The target is a bacterial DNA-binding protein.

Here is its sequence: MKSVTIEAKTFAEMLGITEGELIFAIKKTGTFKNKTIPQPHEPHKSNNRFLYSDVMRFIESLKDK

And here is our starting minibinder: LDLNPIFNEDEVEEAARRTGESMEDVVKRKILEFVRRAREEARLSPRRRREAKRLVRIAMGIARENLPDVAREVMRELRRRGLLELLQ

A model of the two together, with the target as the first chain:
């Protein structure tokens, strides 16, 4: 099975923000809620896709318990 | 209600090895179970219903983009079971 990827729109939806807000955070600070946002899966392709595993790990880190 | 197990490659591969299913059949089964749990969550309150519908839409979107055959099979089964309302 190929690695599962998601687009920035889906990632933003999972975070509860707009895609524009996510893109802005990536470009300006590289962080969301003081946690480093994972890099796109294939950054050179400009397709704004992220590995599902990276996204889920990032979301779990936001629970900060 | 947790999306993570559905598309986690290590968990899917391990389940496939354990059961003899293809990895796609494992993902199909995981999505259907996730939707069943989402239906139960949706019965508890309007807020949980909205969240359950949101997560089901996310799961189906991910499946549609990454595993289109699985997504089609899941949609067919959801229609057969009368569960399409969670996608509306």
């Amino acid at each position: 099975m190929k690695s599962v990827t998601i687009e920035a729109k889906t990632f933003a939806e999972m975070l509860g923000i707009t895609e524009g807000e996510l893109i802005f955070a990536i470009k300006k600070t590289g962080t969301f809620k003081n946690k480093t946002i994972p890099q796109p899966h294939e950054p050179h392709k400009s397709n704004n896709r992220f590995l599902y595993s990276d996204v889920m790990r990032f979301i779990e880190s936001l629970k900060d318990k | 209600l947790d999306l993570n197990p559905i598309f986690n490659e290590d968990e899917v591969e391990e389940a496939a090895r354990r059961t003899g299913e293809s990895m796609e059949d494992v993902v199909k089964r995981k999505i259907l179970e996730f939707v069943r749990r989402a239906r139960e969550e949706a019965r508890l309150s309007p807020r949980r219903r909205r969240e359950a519908k949101r997560l089901v839409r996310i799961a189906m979107g991910i499946a549609r983009e990454n595993l289109p055959d699985v997504a089609r099979e899941v949609m067919r089964e959801l229609r057969r079971r009368g569960l399409l309302e969670l996608l509306q």

None of these binders has been made or tested, so every structure and binding effect is a computed prediction.

We begin with G61S, and with it the modelled complex seems more tightly bound. The glycine, in the binder's third helix, has no lasting contact with the target, and serine only grazes target T10. But nearby, binder E65 gains hydrogen bonds to target T10 and the E7 backbone, and binder N66 to target T5, although binder L67 leaves target M1. Perhaps serine steadies the helix better than flexible glycine. This variant becomes the reference, the best design so far, on which we build.

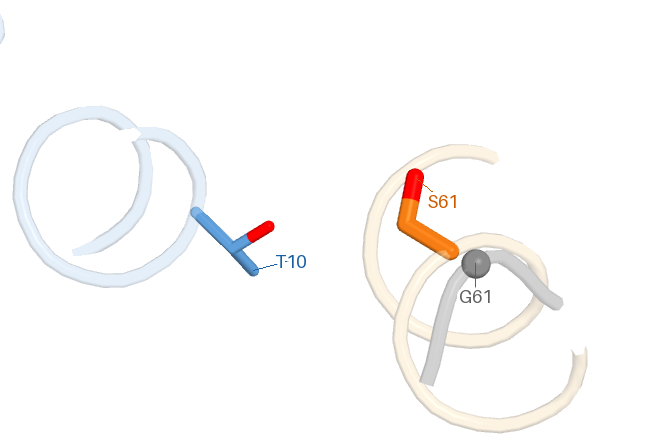
Here is G61S near target T10, with the old side chain in gray, the new in orange and target residues in blue. Throughout, dashed lines are the polar contacts of just the one model drawn; the text counts only contacts that most of the models share.

N4Y/I62H is a large predicted loss for binding. In the reference, the binder's loop residue N4 hydrogen-bonds through its backbone to target Y52 and touches M56, while I62, in helix 3, rests against target I6 and Y52. The variant cannot be placed reliably on the target. Polar histidine may suit that hydrophobic patch poorly, but either substitution could be responsible.

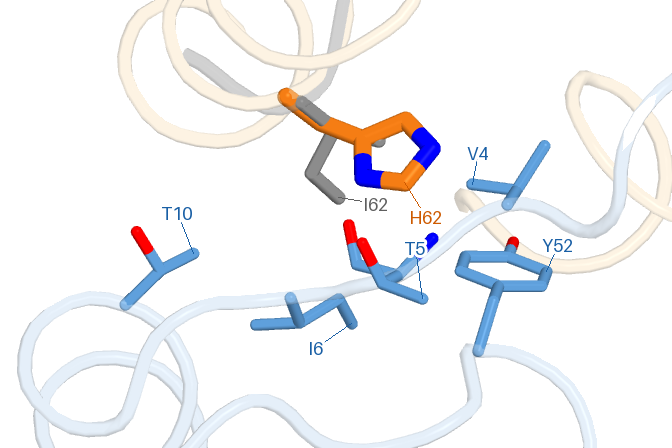
I62H is laid onto the earlier design's pose, near target I6 and Y52.

After E9Y/L83N, the binder is expected to bind more loosely. E9, in helix 1, touches target M1 and S3 and hydrogen-bonds to the V4 backbone. Tyrosine instead lies against target K2 and V4, and binder V12 and M23 both lose target M1. Position 83, in helix 5, has no stable contact either way, though removing a leucine could affect the fold. We keep neither substitution.

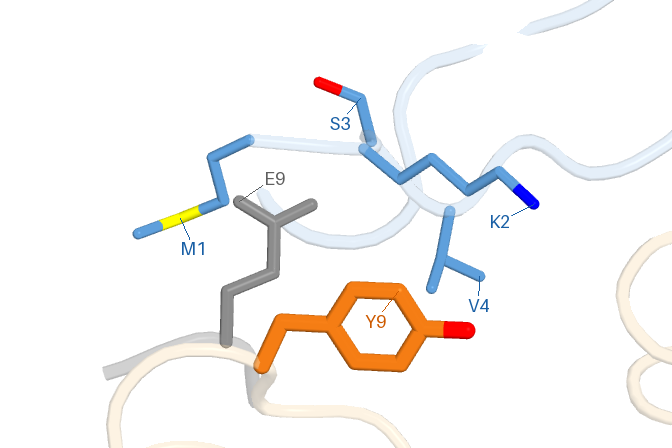
E9Y is shown beside target M1, K2, S3 and V4.

Introduced into the reference, E9N/L67F is a predicted improvement for binding. Asparagine 9 gives up glutamate's contacts with target S3 and V4, but stays against M1 and hydrogen-bonds to its backbone. In the loop after helix 3, phenylalanine 67 reaches target M1 and V4, where leucine made no persistent contact. A larger nonpolar side chain plausibly suits those hydrophobic residues, but we cannot divide the credit. Both substitutions join G61S in the reference.

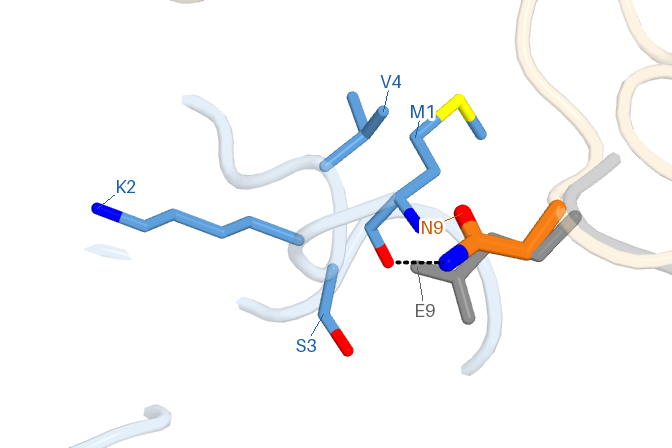
Here we see E9N with target residues M1 through V4.

With N4I, the predicted complex seems more loosely bound. Isoleucine keeps this loop position's backbone hydrogen bond to target Y52 and its contact with target M56, so the contacts don't explain the result. We stay with asparagine.

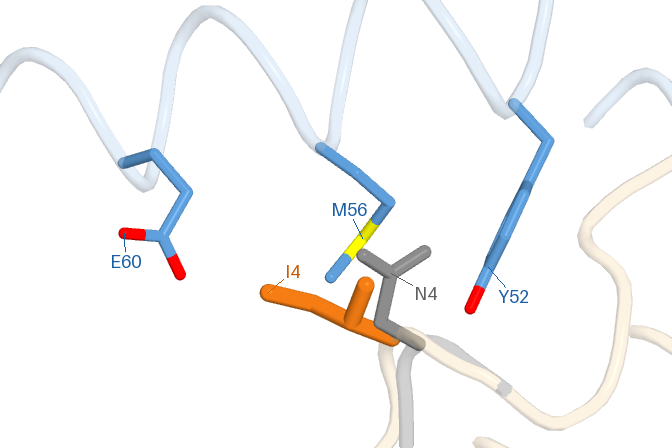
N4I appears alongside target Y52, M56 and E60.

N66Y is a large loss for computed binding. The asparagine, in helix 3, sits against target V4 and hydrogen-bonds to the T5 backbone. Tyrosine does both and also bonds to the T5 side chain. Next door, however, binder E65 loses its contacts with target E7, including the backbone hydrogen bond. The bulky ring may be accommodated at its neighbour's expense.

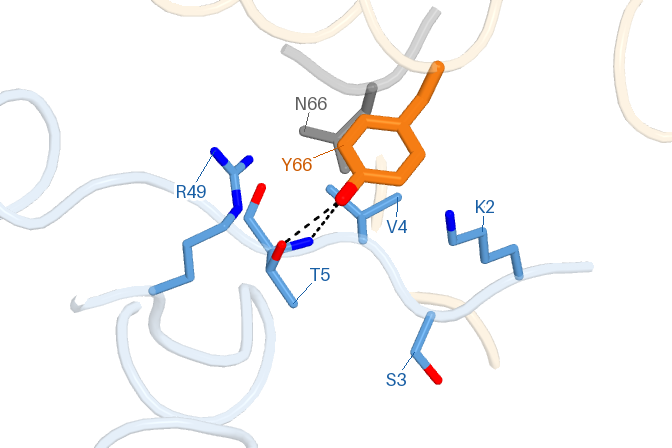
This is N66Y, with target V4, T5 and R49 among the surrounding residues.

After I62Q/E65M, the binder is predicted to bind far more loosely. These helix 3 substitutions remove the isoleucine lying against target I6 and Y52, and the glutamate that hydrogen-bonds to target T10 and the E7 backbone and forms a salt bridge with R49. No trustworthy arrangement of the complex emerges. Both variants with a polar residue at 62 fare badly, which suggests a hydrophobic preference, but neither isolates that position.

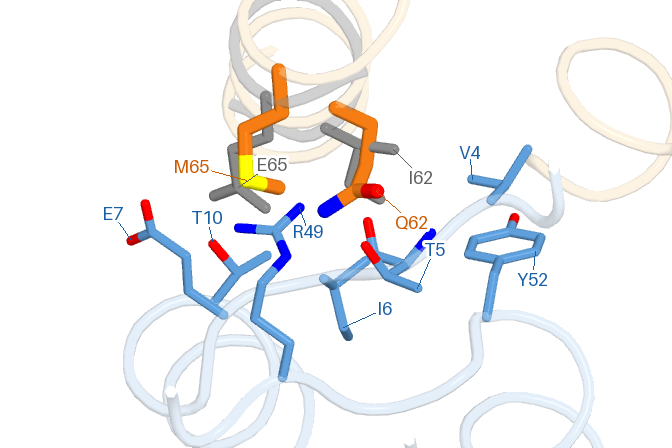
I62Q/E65M is drawn with target residues including I6, E7, T10, R49 and Y52.

Introduced into helix 1, V12Y is a setback for predicted binding. Valine nestles against target M1, whereas tyrosine only skims target V4. Binder N9 and F67 also lose their packing against M1, although binder N66 gains a backbone hydrogen bond to target K2. The ring may be too large for the cluster around that methionine.

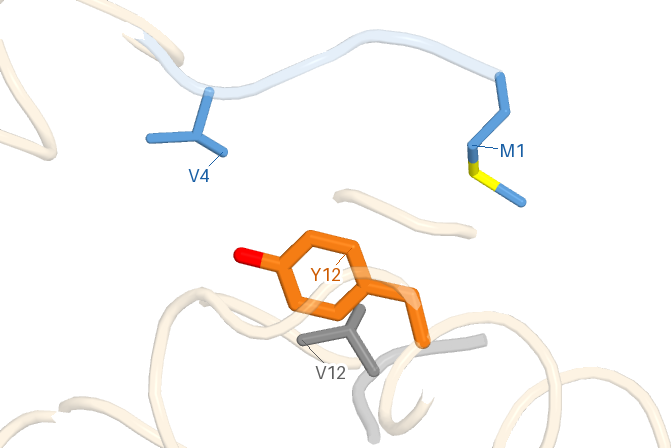
V12Y is shown near target M1 and V4.

With F7I/N9T, the modelled complex seems much more loosely bound. Isoleucine at loop position 7 still touches target V4 and Y52, as phenylalanine does. Threonine 9 loses asparagine's hold on target M1 and merely brushes V4. Binder V12 leaves M1 too, and binder N4 loses its backbone bond to target Y52. Both new side chains branch close to the backbone and may fit awkwardly, but we can't tell which matters more.

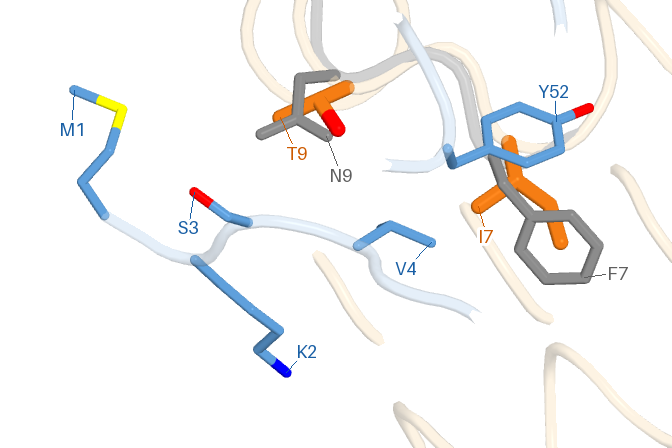
Here is F7I/N9T, with target M1 through V4 and Y52.

F7W/E65H is a predicted loss for binding. Tryptophan 7 keeps target Y52 but drops V4. Histidine 65 touches and hydrogen-bonds to target E7, and removes the close approach of two negative charges. That sounds attractive, but it gives up glutamate's salt bridge to target R49 and its bonds to T10 and the E7 backbone. Binder S61 now bonds to T10, while binder L3 and N4 each lose contact of some kind with the target. Relieving the repulsion apparently does not cover the combined cost.

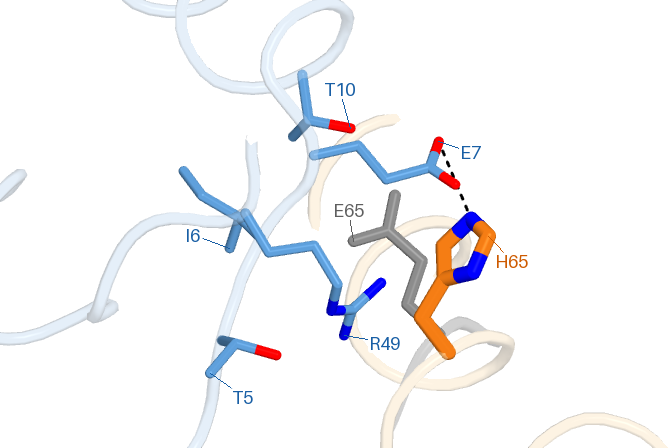
E65H appears with target T5, I6, E7, T10 and R49.

After V27R, the binder is expected to bind much tighter. Valine, in helix 2, has no regular contact with the target, and arginine only just reaches target V4. The differences lie elsewhere. Binder L3 trades its backbone bond to target Y52 for packing against it, binder N4 gains a hydrogen bond to Y52, and binder R57 settles against target E13. Meanwhile, binder N4 and V12 let go of target M56 and M1, respectively. The effect looks indirect, and the contacts don't account for its size. V27R is carried into the reference.

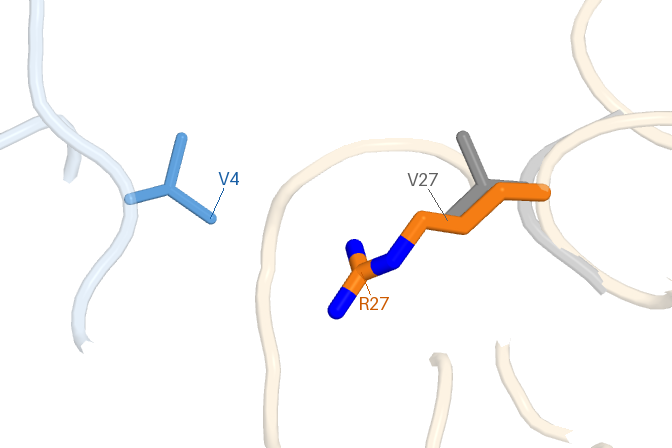
This view shows V27R and target V4.

Introduced into this new reference, N66S is a large predicted setback. Here the asparagine lies against target V4 and hydrogen-bonds to both the backbone and side chain of T5. Serine hardly reaches either residue, and binder R57 loses its packing against target E13. With serine seemingly too short and tyrosine too bulky, this position appears to need asparagine's particular reach.

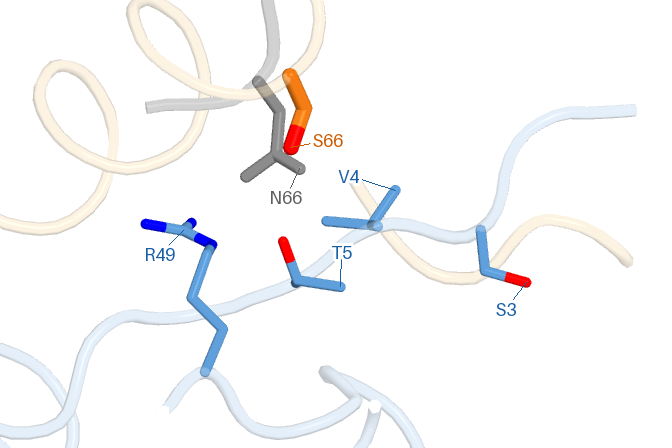
N66S is drawn beside target S3, V4, T5 and R49.

With N9E, the computed complex seems far more loosely bound. Asparagine now touches target M1 and hydrogen-bonds to the K2 backbone. When we restore the starting glutamate, the binder shifts, leaving position 9 in faint contact with target Y52 and S53. Binder L3 and N4 lose their hold on Y52, although their loop finds other contacts. This variant isolates position 9, so asparagine matters in this background, perhaps because a short, neutral amide fits the target's first residues.

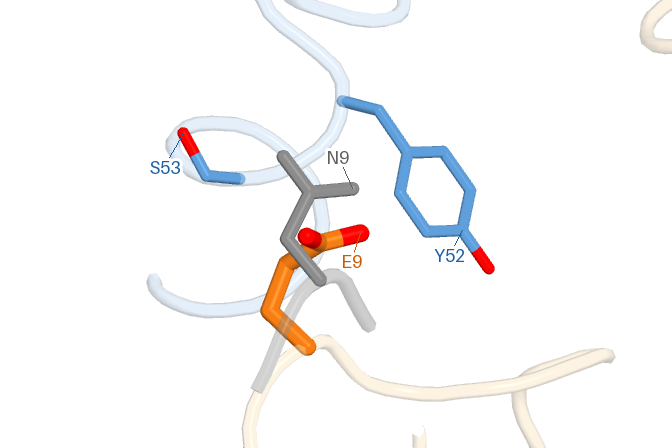
N9E is shown near target Y52 and S53, with the old binder laid onto the new pose.

F67Y is a large loss for predicted binding. We add only a hydroxyl, yet the ring that rested on target V4 now scarcely meets it. The binder again changes position, and its L3 and N4 lose target Y52, even as its R27 moves against V4. A polar group may be hard to accommodate at this hydrophobic contact.

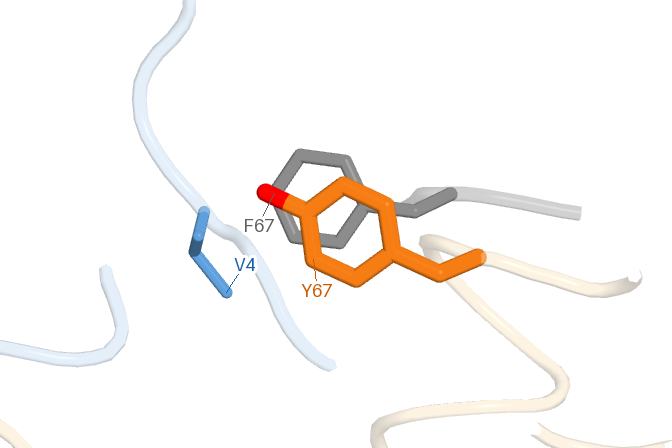
Here is F67Y next to target V4.

After R27W, the prediction is that the binder binds much more loosely. Tryptophan lacks even arginine's light contact with target V4. The gains that binder L3 and N4 made at target Y52 with arginine are undone, and binder N9 no longer lies against target M1. Since valine and tryptophan both do much worse, arginine's charge or flexibility probably matters more than bulk.

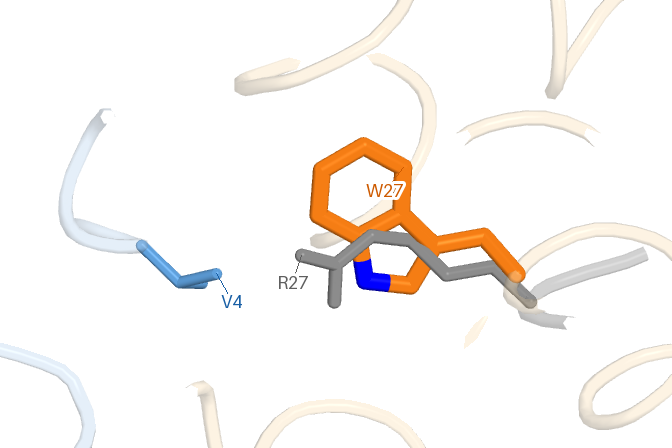
R27W is pictured with target V4.

Introduced into helix 3, R54F is a major setback for modelled binding. Arginine hydrogen-bonds to the backbone of target E13 and M14, which a phenylalanine side chain cannot do. The variant has no dependable placement on the target, so we can only infer that those bonds anchor this part of the binder.

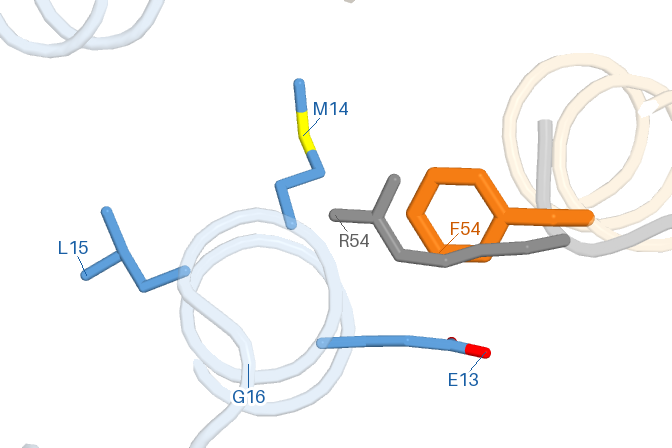
R54F appears with target E13, M14, L15 and G16.

With R57K, the predicted complex seems about as tightly bound. At this helix 3 position, lysine lies along target E13 and forms a salt bridge with it, just as arginine does. Either long, positive side chain appears to serve, and the reference keeps arginine.

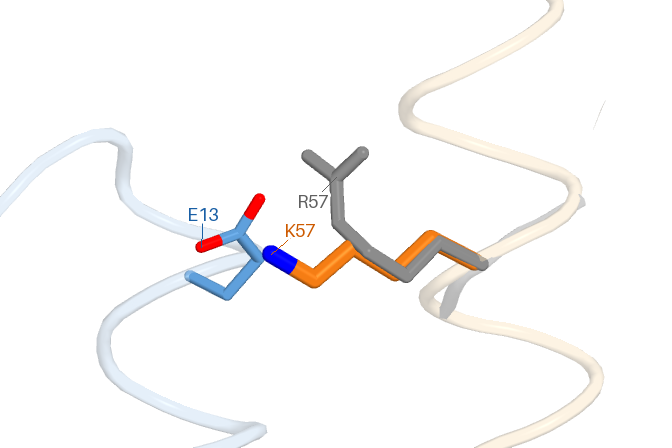
R57K is shown beside target E13.

E13M, in the binder's first helix, is predicted to be roughly binding-neutral. The glutamate makes only glancing contact with target M1, while methionine packs against it. That extra contact brings no clear benefit, so the reference stands.

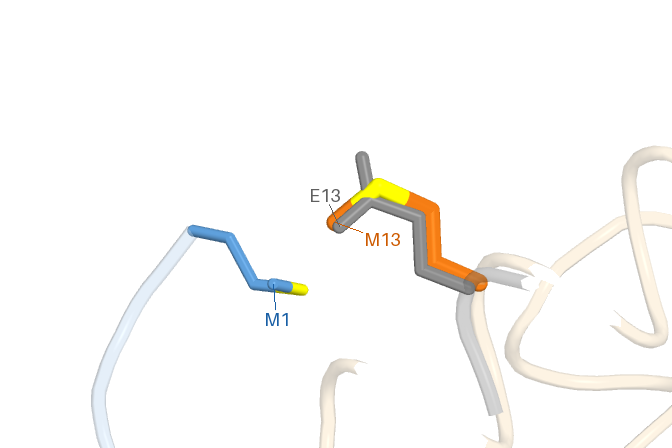
This is the binder's E13M, with target M1.

The best design overall therefore carries E9N/V27R/G61S/L67F. It is predicted to bind far better than the start, and its interface is modelled with confidence.

Here is its sequence: LDLNPIFNNDEVEEAARRTGESMEDVRKRKILEFVRRAREEARLSPRRRREAKRLVRIAMSIARENFPDVAREVMRELRRRGLLELLQ

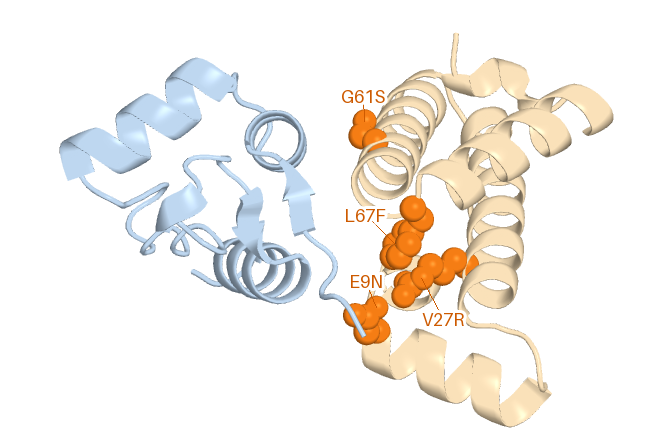
The whole final complex shows the target in pale blue, the binder in pale orange and the side chains of E9N/V27R/G61S/L67F as orange spheres.

So what does this target want from a binder? The predictions favor nonpolar side chains against its hydrophobic residues: binder F7 and F67 on target V4, binder L3 and F7 on target Y52, and binder M23, I58 and I62 on target M1, M14 and I6, respectively. Of these, only F67 is probed on its own.

They also favor polar side chains that reach the target's backbone: binder N9 to target K2, N66 to target T5, E65 to target E7, and R54 to target E13 and M14. Asparagine is preferred at binder position 4, beside target Y52, and either arginine or lysine at 57 pairs with target E13. Binder S61 and especially R27 are favored despite little direct contact, perhaps because they help other residues engage.

The predictions argue against bulky rings at binder positions 12, 27, 54 and 66, a shorter side chain at 66, glutamate at 9 and a hydroxyl on the ring at 67. More tentatively, since those substitutions come paired with others, they discourage polar residues at 62 and replacing binder F7 or E65.